Tuning a two-helix minibinder against the Mnt repressor

The starting design was a 68-residue minibinder, a short loop followed by two helices, that lay along a helical stretch of Mnt, a regulatory protein from a Salmonella phage.

Target sequence: ARDDPHFNFRMPMEVREKLKFRAEANGRSMNSELLQIVQDALSKPSPVTGYRNDAERLADEQSELVKKMVFDTLKDLYKKTT

Starting design: NPITKAESAAIRRDTVAASTAAINAFRRLLDAERAQGPDPEAERIITRAIRRLERLKQSNLRIIRRLQ

In silico complex, binder last:
């Protein structure tokens, strides 16, 4: 079996509580849940991780524009309805 | 690698489809809000979203026409 390296990861209490809740909802340990989140983030193309080509860059830009317009609109509607 | 015309057109057509679907969903939401009675703030928020999505949709359609 493979021994994975580790390092100390400090987090605010609020973040820890959110991670615990999410891990329990998914039926995983906190370590497994965190690893899944990091792996998913590292696998996605982005301005930080770089793009393989110009087509991937355009696809990311266009999809993020639509997502942002929809998300911000729904967020504003929920915020208004207190 | 530089983007090809075919790749650009395909991505922009998909964005047009996504924009159209979002516009249609917001128009249905606007109809539902109006049926519940006047809510000018909700109407402004939804109408602004439709306008922004329509502008993005038209921008992509313009580019697609130029790529043909």
């Amino acid at each position: 079996a493979r021994d994975d390296p580790h390092f100390n990861f400090r987090m605010p209490m609020e973040v820890r509580e959110k991670l615990k809740f999410r891990a329990e909802a998914n039926g995983r340990s906190m370590n497994s849940e965190l690893l899944q989140i990091v792996q998913d983030a590292l696998s996605k193309p982005s301005p930080v991780t770089g793009y393989r080509n110009d087509a991937e860059r355009l696809a990311d830009e266009q999809s993020e524009l639509v997502k942002k317009m929809v998300f911000d609109t729904l967020k504003d509607l929920y915020k208004k309805t207190t | 690698n530089p983007i090809t015309k075919a790749e650009s057109a395909a991505i922009r057509r998909d964005t047009v489809a996504a924009s159209t679907a979002a516009i249609n969903a917001f128009r249905r939401l606007l109809d539902a809000e109006r049926a519940q009675g006047p809510d000018p703030e909700a109407e402004r928020i939804i109408t602004r979203a439709i306008r922004r999505l329509e502008r993005l949709k038209q921008s992509n359609l313009r580019i697609i026409r130029r790529l043909q």

At one end, the binder's I3 and I11 covered the target's A55 and L58. Midway, binder T15 and N60 met target Q62, and the second helix ran along the target's M69, T73 and L77. All structures and binding outcomes here were predicted, and none came from an experiment. Each round made substitutions in the parent sequence, the best design up to that point.

Round 1 tried I3M and R52Y. Binder I3 had touched the target's D54, A55 and L58, and binder R52 the target's M69. Predicted binding was essentially unchanged, so the parent sequence stayed. Both replacements kept those partners, suggesting that other long side chains could supply the packing.

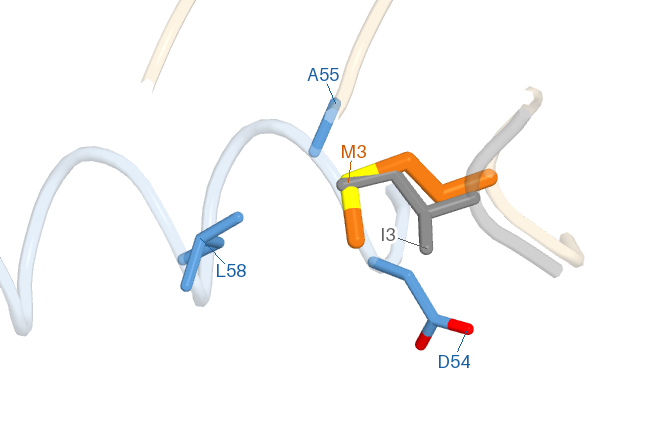
I3M beside target D54, A55 and L58, with the old side chain gray, the new one orange and target residues blue. Dashes in these pictures mark polar contacts in a single prediction; some don't hold up in repeat predictions, and the text doesn't count them.

Round 2 combined P2K, E7K and A42Q. E7 had rested on target A55, while P2 grazed target D54 and A42 grazed target L77 and K80. The variant scored below the parent sequence. Q42 settled against target L77, but binder D39 lost its salt bridge to target K80 and binder N1 its backbone hydrogen bond to target D54, which may have outweighed the new contacts.

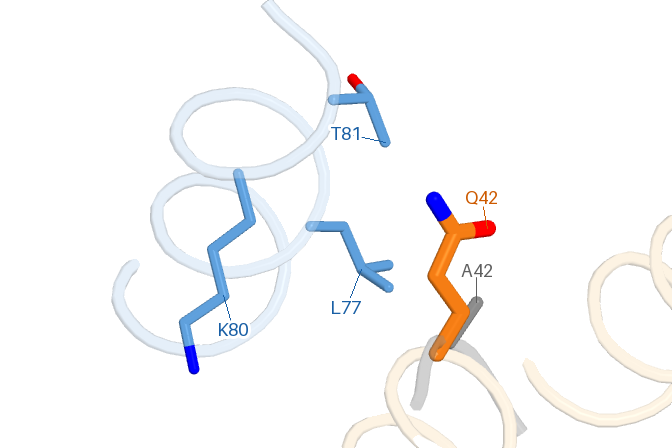
A42Q with target L77, K80 and T81.

In round 3, R12Q, F26L and E41D shortened side chains that had met the target's L58, V70 and T73, and K80, respectively. The predicted loss was large, and no reliable bound arrangement emerged. Losing the aromatic ring over target V70 was one plausible cause.

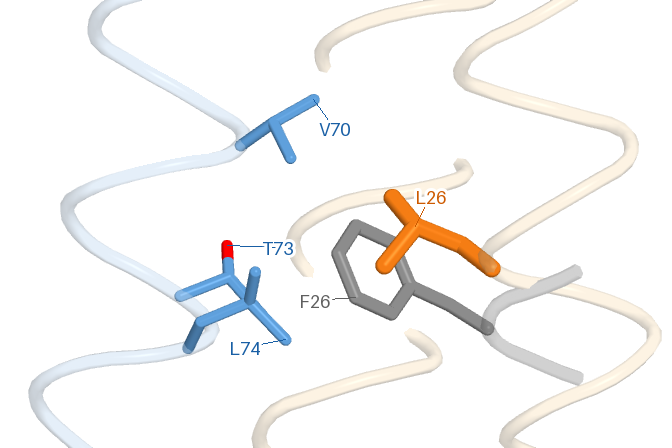
F26L with target V70, T73 and L74.

Round 4 made R12N, T15N and S19T, where the binder had contacted target L58 and Q62 and brushed V66. The modelled interaction got much weaker. The binder could not be placed with confidence, though asparagine may have been too polar to replace the packing of R12 and T15.

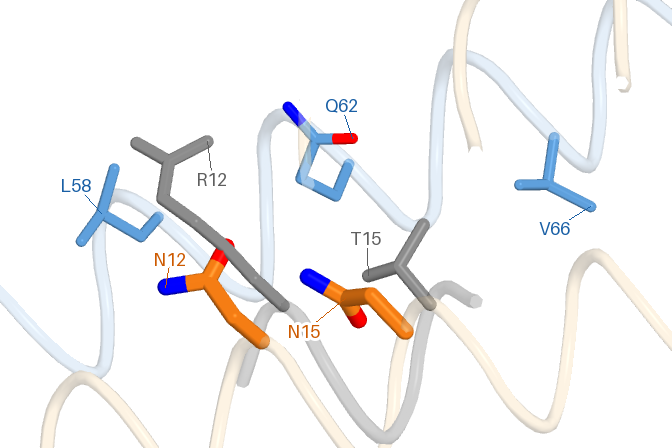
T15N and R12N with target L58, Q62 and V66.

Round 5 brought I3R, I45M and L56V. I3 had covered the patch around target L58, I45 had lain on target D76 and L77, and L56 on target L65 and M69. Together they were predicted to impair binding severely. With three hydrophobic contacts altered and no trustworthy structure, the cause stayed unresolved.

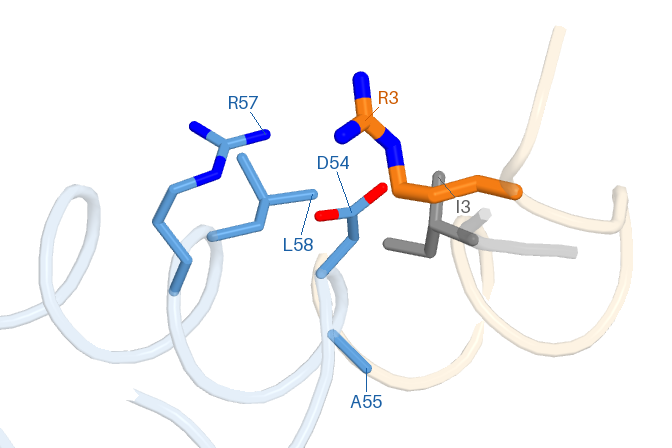
I3R with target D54, A55, R57 and L58.

Round 6 tested N1E and P2Y, both beside target D54, with L53Y, whose leucine had packed against target M69. It scored far below the parent sequence and gave no dependable complex. Charge repulsion at the tip or crowding by the tyrosine at 53 could have contributed.

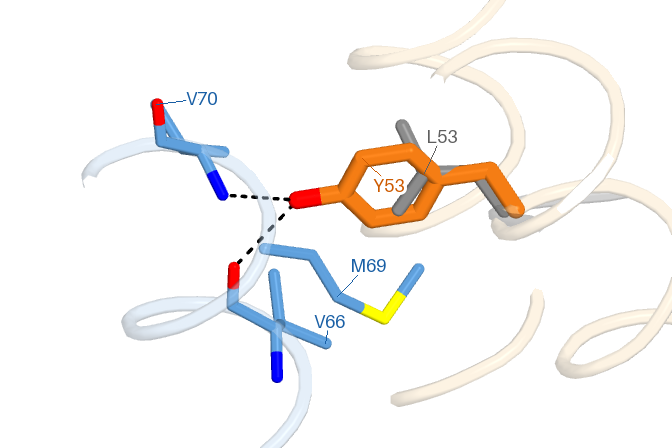
L53Y with target V66, M69 and V70.

Round 7 introduced S19A, Q36L and A49G. S19 had skimmed target V66, Q36 had no lasting contact, and A49 had sat on target T73. The modelled interaction got stronger, and this became the parent sequence. The new residues themselves made little or no contact, but binder I45 reached target T73, binder L56 reached target V66, and binder R52 formed a salt bridge with target D72. Glycine usually costs helix stability, yet here removing a methyl group may have let the helices sit closer.

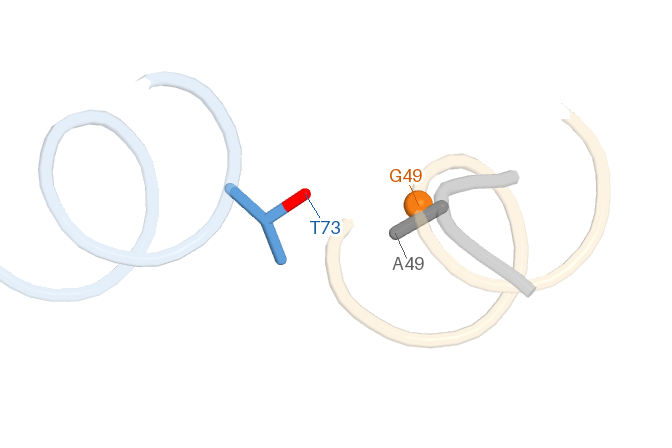
A49G with target T73.

Round 8 tried N1Q, G49S and N60H. N1 and N60 had hydrogen-bonded to target D54 and Q62, and G49 had just reached target T73. The set was expected to hurt binding. Both bonds survived and S49 added one to target T73, but binder I45 lost that threonine, and binder R52 lost target M69 and D72. Extra bulk at 49 may have disturbed the fit, though the serine was not tested alone.

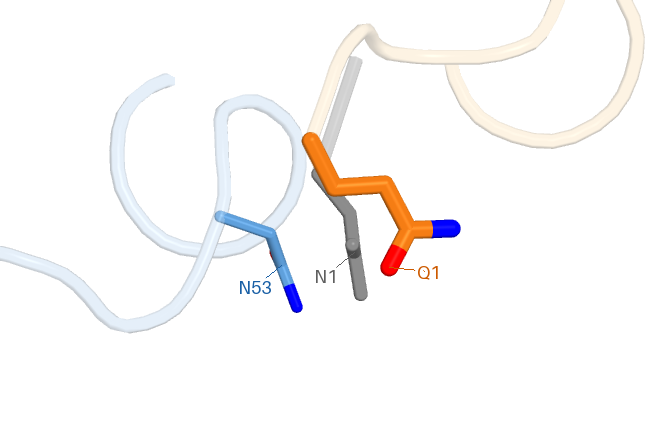
N1Q with target N53.

Round 9 paired N1S, at the backbone hydrogen bond to target D54, with A18S, at a glancing contact with target V66. The result was a predicted gain, and both were carried forward. The serines made the same contacts as their predecessors, leaving the gain unexplained.

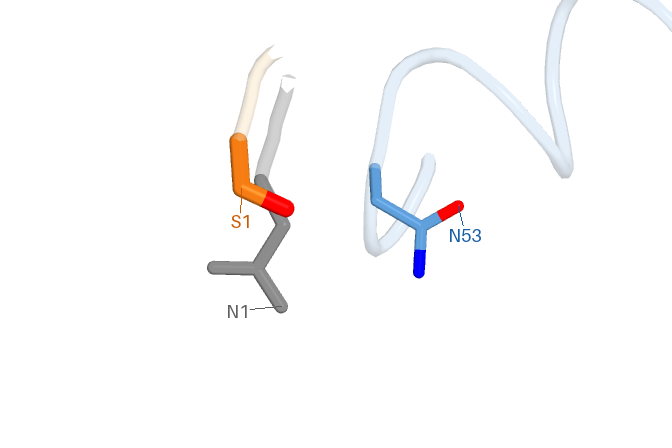
N1S with target N53.

In round 10, I11H, T15S and I46M replaced residues lying on the target's A55, L58 and A59, on its Q62, and on its L77, respectively. A large predicted loss followed, with no credible placement of the binder. Polar histidine probably suited that hydrophobic patch poorly, although it was not tested alone.

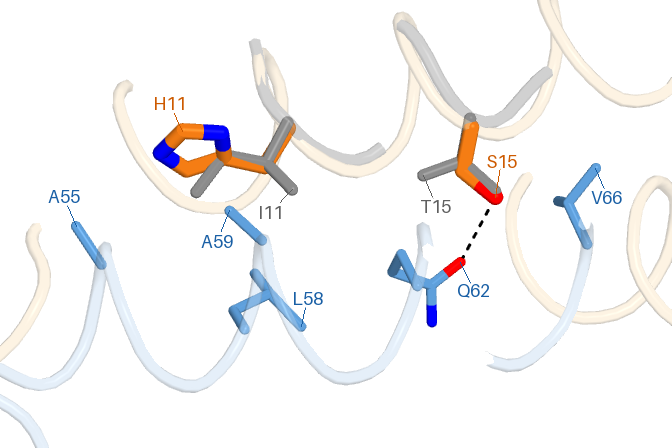
I11H and T15S with target A55, L58, A59 and Q62.

Round 11 made I3A, A42K and Q58A. I3 had spanned target D54, A55 and L58, A42 by then leaned on target K80, and binder Q58 had no steady partner. The design scored below the parent sequence. A3 no longer reached target L58, K42 lay on target L77, and binder D39, E41 and I45 all lost target K80. Either end could have been responsible.

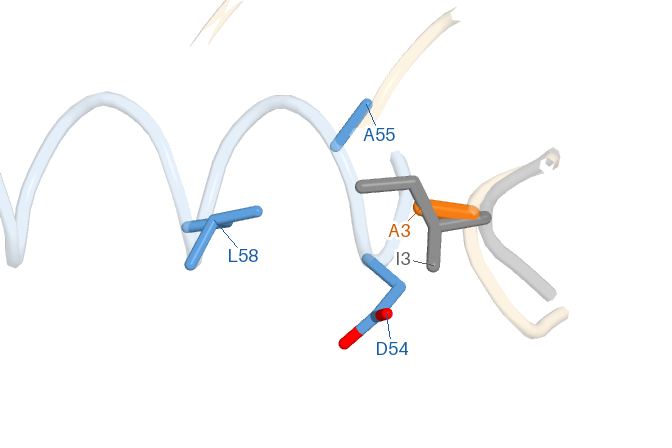
I3A with target D54, A55 and L58.

Round 12 rewrote the loop with S1R, P2K and I3D, all at residues that had touched target D54. This was predicted to impair binding. R1 lost the backbone hydrogen bond, and D3 gave up target L58 while placing a negative charge beside target D54. Binder R52 also lost its salt bridge. A new hydrogen bond from D3 to the backbone of target A55 apparently could not compensate.

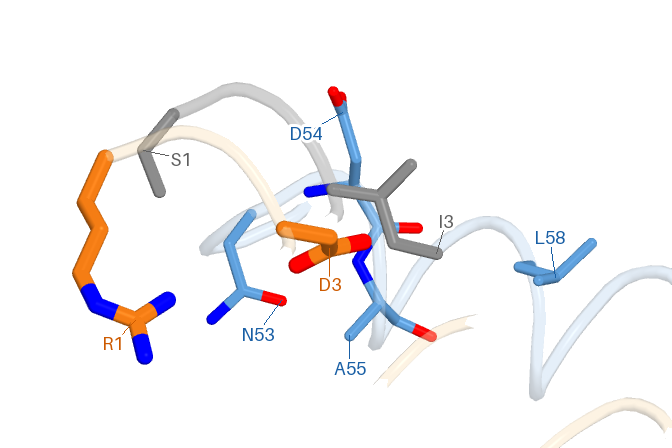
I3D and S1R with target N53, D54, A55 and L58.

Round 13 combined I11V, on the patch around target L58, with I46L, on target L77, and T47I, which had no stable contact. It scored about level with the parent sequence and was not kept. V11 lost target A55 but held L58 and A59, and L46 retained target L77, suggesting that both sites tolerated similar hydrophobic residues.

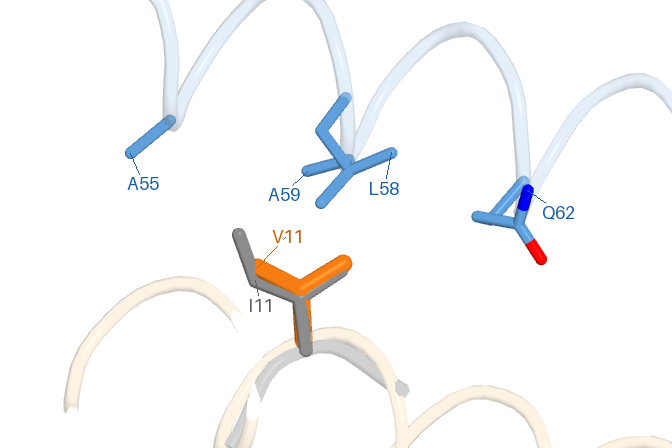
I11V with target A55, L58, A59 and Q62.

Round 14 tested P2K, T15Y and S18M. T15 had rested against target Q62, while P2 and S18 had only brushed target D54 and V66. The modelled interaction became far weaker, leaving no reliable complex. Tyrosine and methionine may have been too bulky for this closely fitted face.

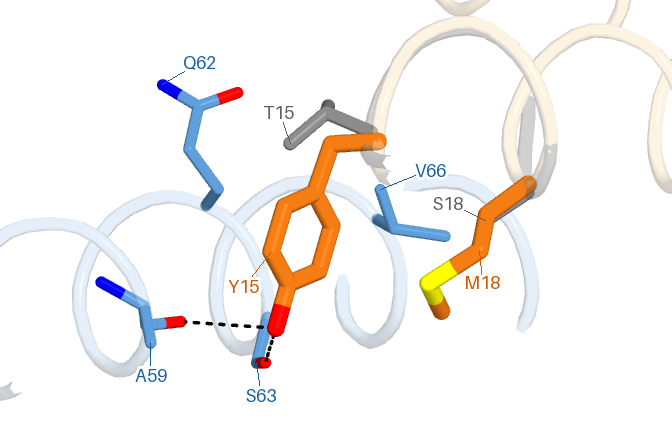
T15Y and S18M with target A59, Q62, S63 and V66.

Round 15 brought A42V, G49T and N60D, at residues facing target K80, T73 and Q62. The outcome was a predicted loss. D60 kept the hydrogen bond and T49 made one to target T73, but V42 shifted to target L77, and binder D39 and I45 lost target K80. As in round 8, an added hydrogen bond at 49 seemed insufficient to offset losses elsewhere.

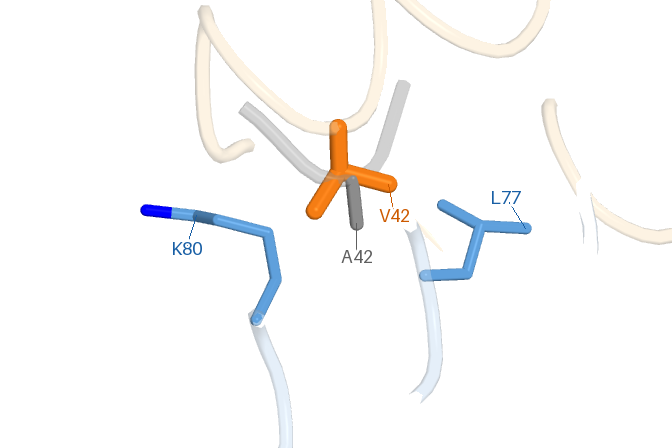
A42V with target L77 and K80.

Round 16 paired A42K, beside target K80, with L56F, whose leucine had covered target L65, V66 and M69. Predicted binding hardly moved, and the parent sequence stayed. F56 kept those partners and added target Q62, while binder D39 and E41 again lost target K80. The effects may have cancelled, or both may have been small.

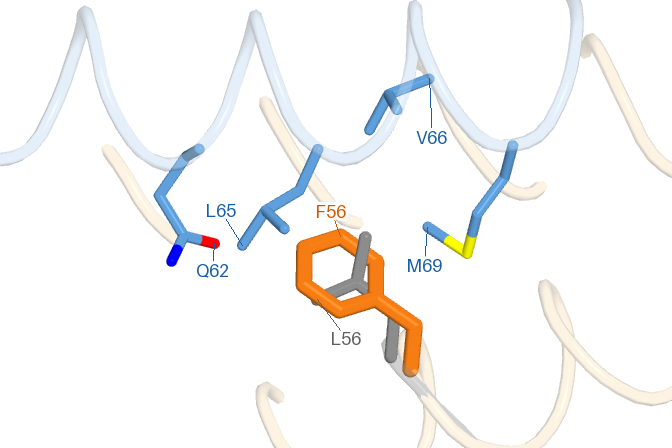
L56F with target Q62, L65, V66 and M69.

Round 17 made I46V, G49K and L56M, where the binder had met target L77, grazed T73, and covered L65, V66 and M69. These were expected to hurt binding badly, and no convincing bound structure was found. A long lysine in the tight space at 49 was one possible cause, though no variant isolated it.

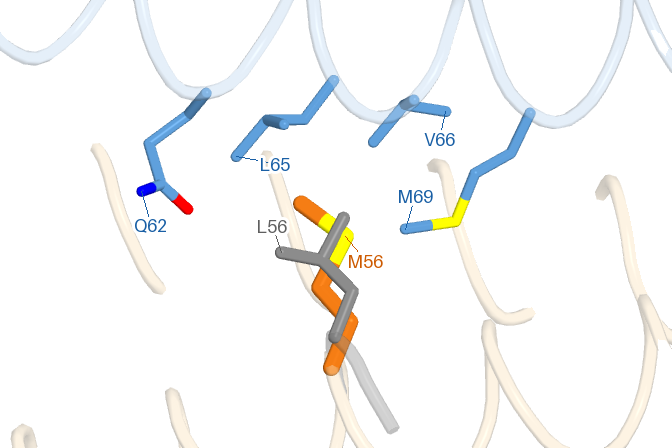
L56M with target Q62, L65, V66 and M69.

Round 18 tried L29M, I46L and T47I. L29 had brushed target L77, I46 had packed against it, and T47 had no steady contact. The variant scored slightly above the parent sequence and replaced it. L46 held target L77, and M29 lightly touched both target L74 and L77. Methionine's reach may have helped, but round 13, which shared the other two substitutions, also carried I11V and so could not settle this.

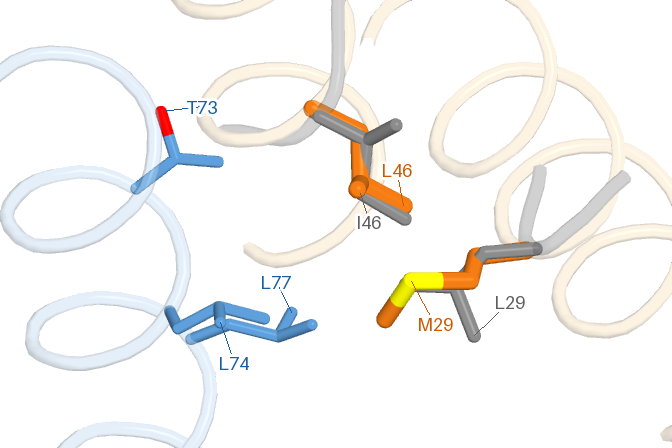
I46L and L29M with target T73, L74 and L77.

That design was the best overall, carrying N1S, A18S, S19A, L29M, Q36L, I46L, T47I and A49G. It scored far above the start, with moderate confidence in its predicted interface.

Final design: SPITKAESAAIRRDTVASATAAINAFRRMLDAERALGPDPEAERILIRGIRRLERLKQSNLRIIRRLQ

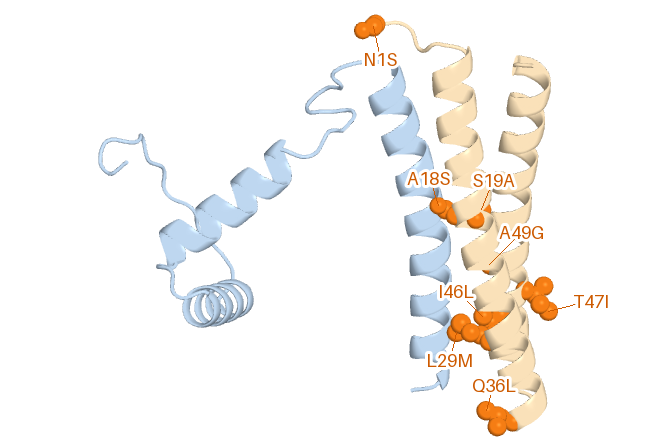
The final complex, with the target pale blue, the binder pale orange and side chains that differ from the start as orange spheres.

The predictions favored hydrophobic cover along the target helix. That meant binder positions 3 and 11 on the patch around target L58, F26 on target V70, T73 and L74, leucines at 53 and 56 around target M69, and branched aliphatic residues at 45 and 46 on target L77. Polar contacts completed the interface: binder S1 bonded to the backbone of target D54, binder N60 to target Q62, and binder R52 paired with target D72.

They also favored small residues where the helices approached closely, with threonine at binder position 15, serine and alanine at 18 and 19, and glycine at 49. Since substitutions always came in groups, the warnings are inferences, but the predictions ran against a charged or very short residue at 3, a polar one at 11, and added bulk at 15, 49 or 53.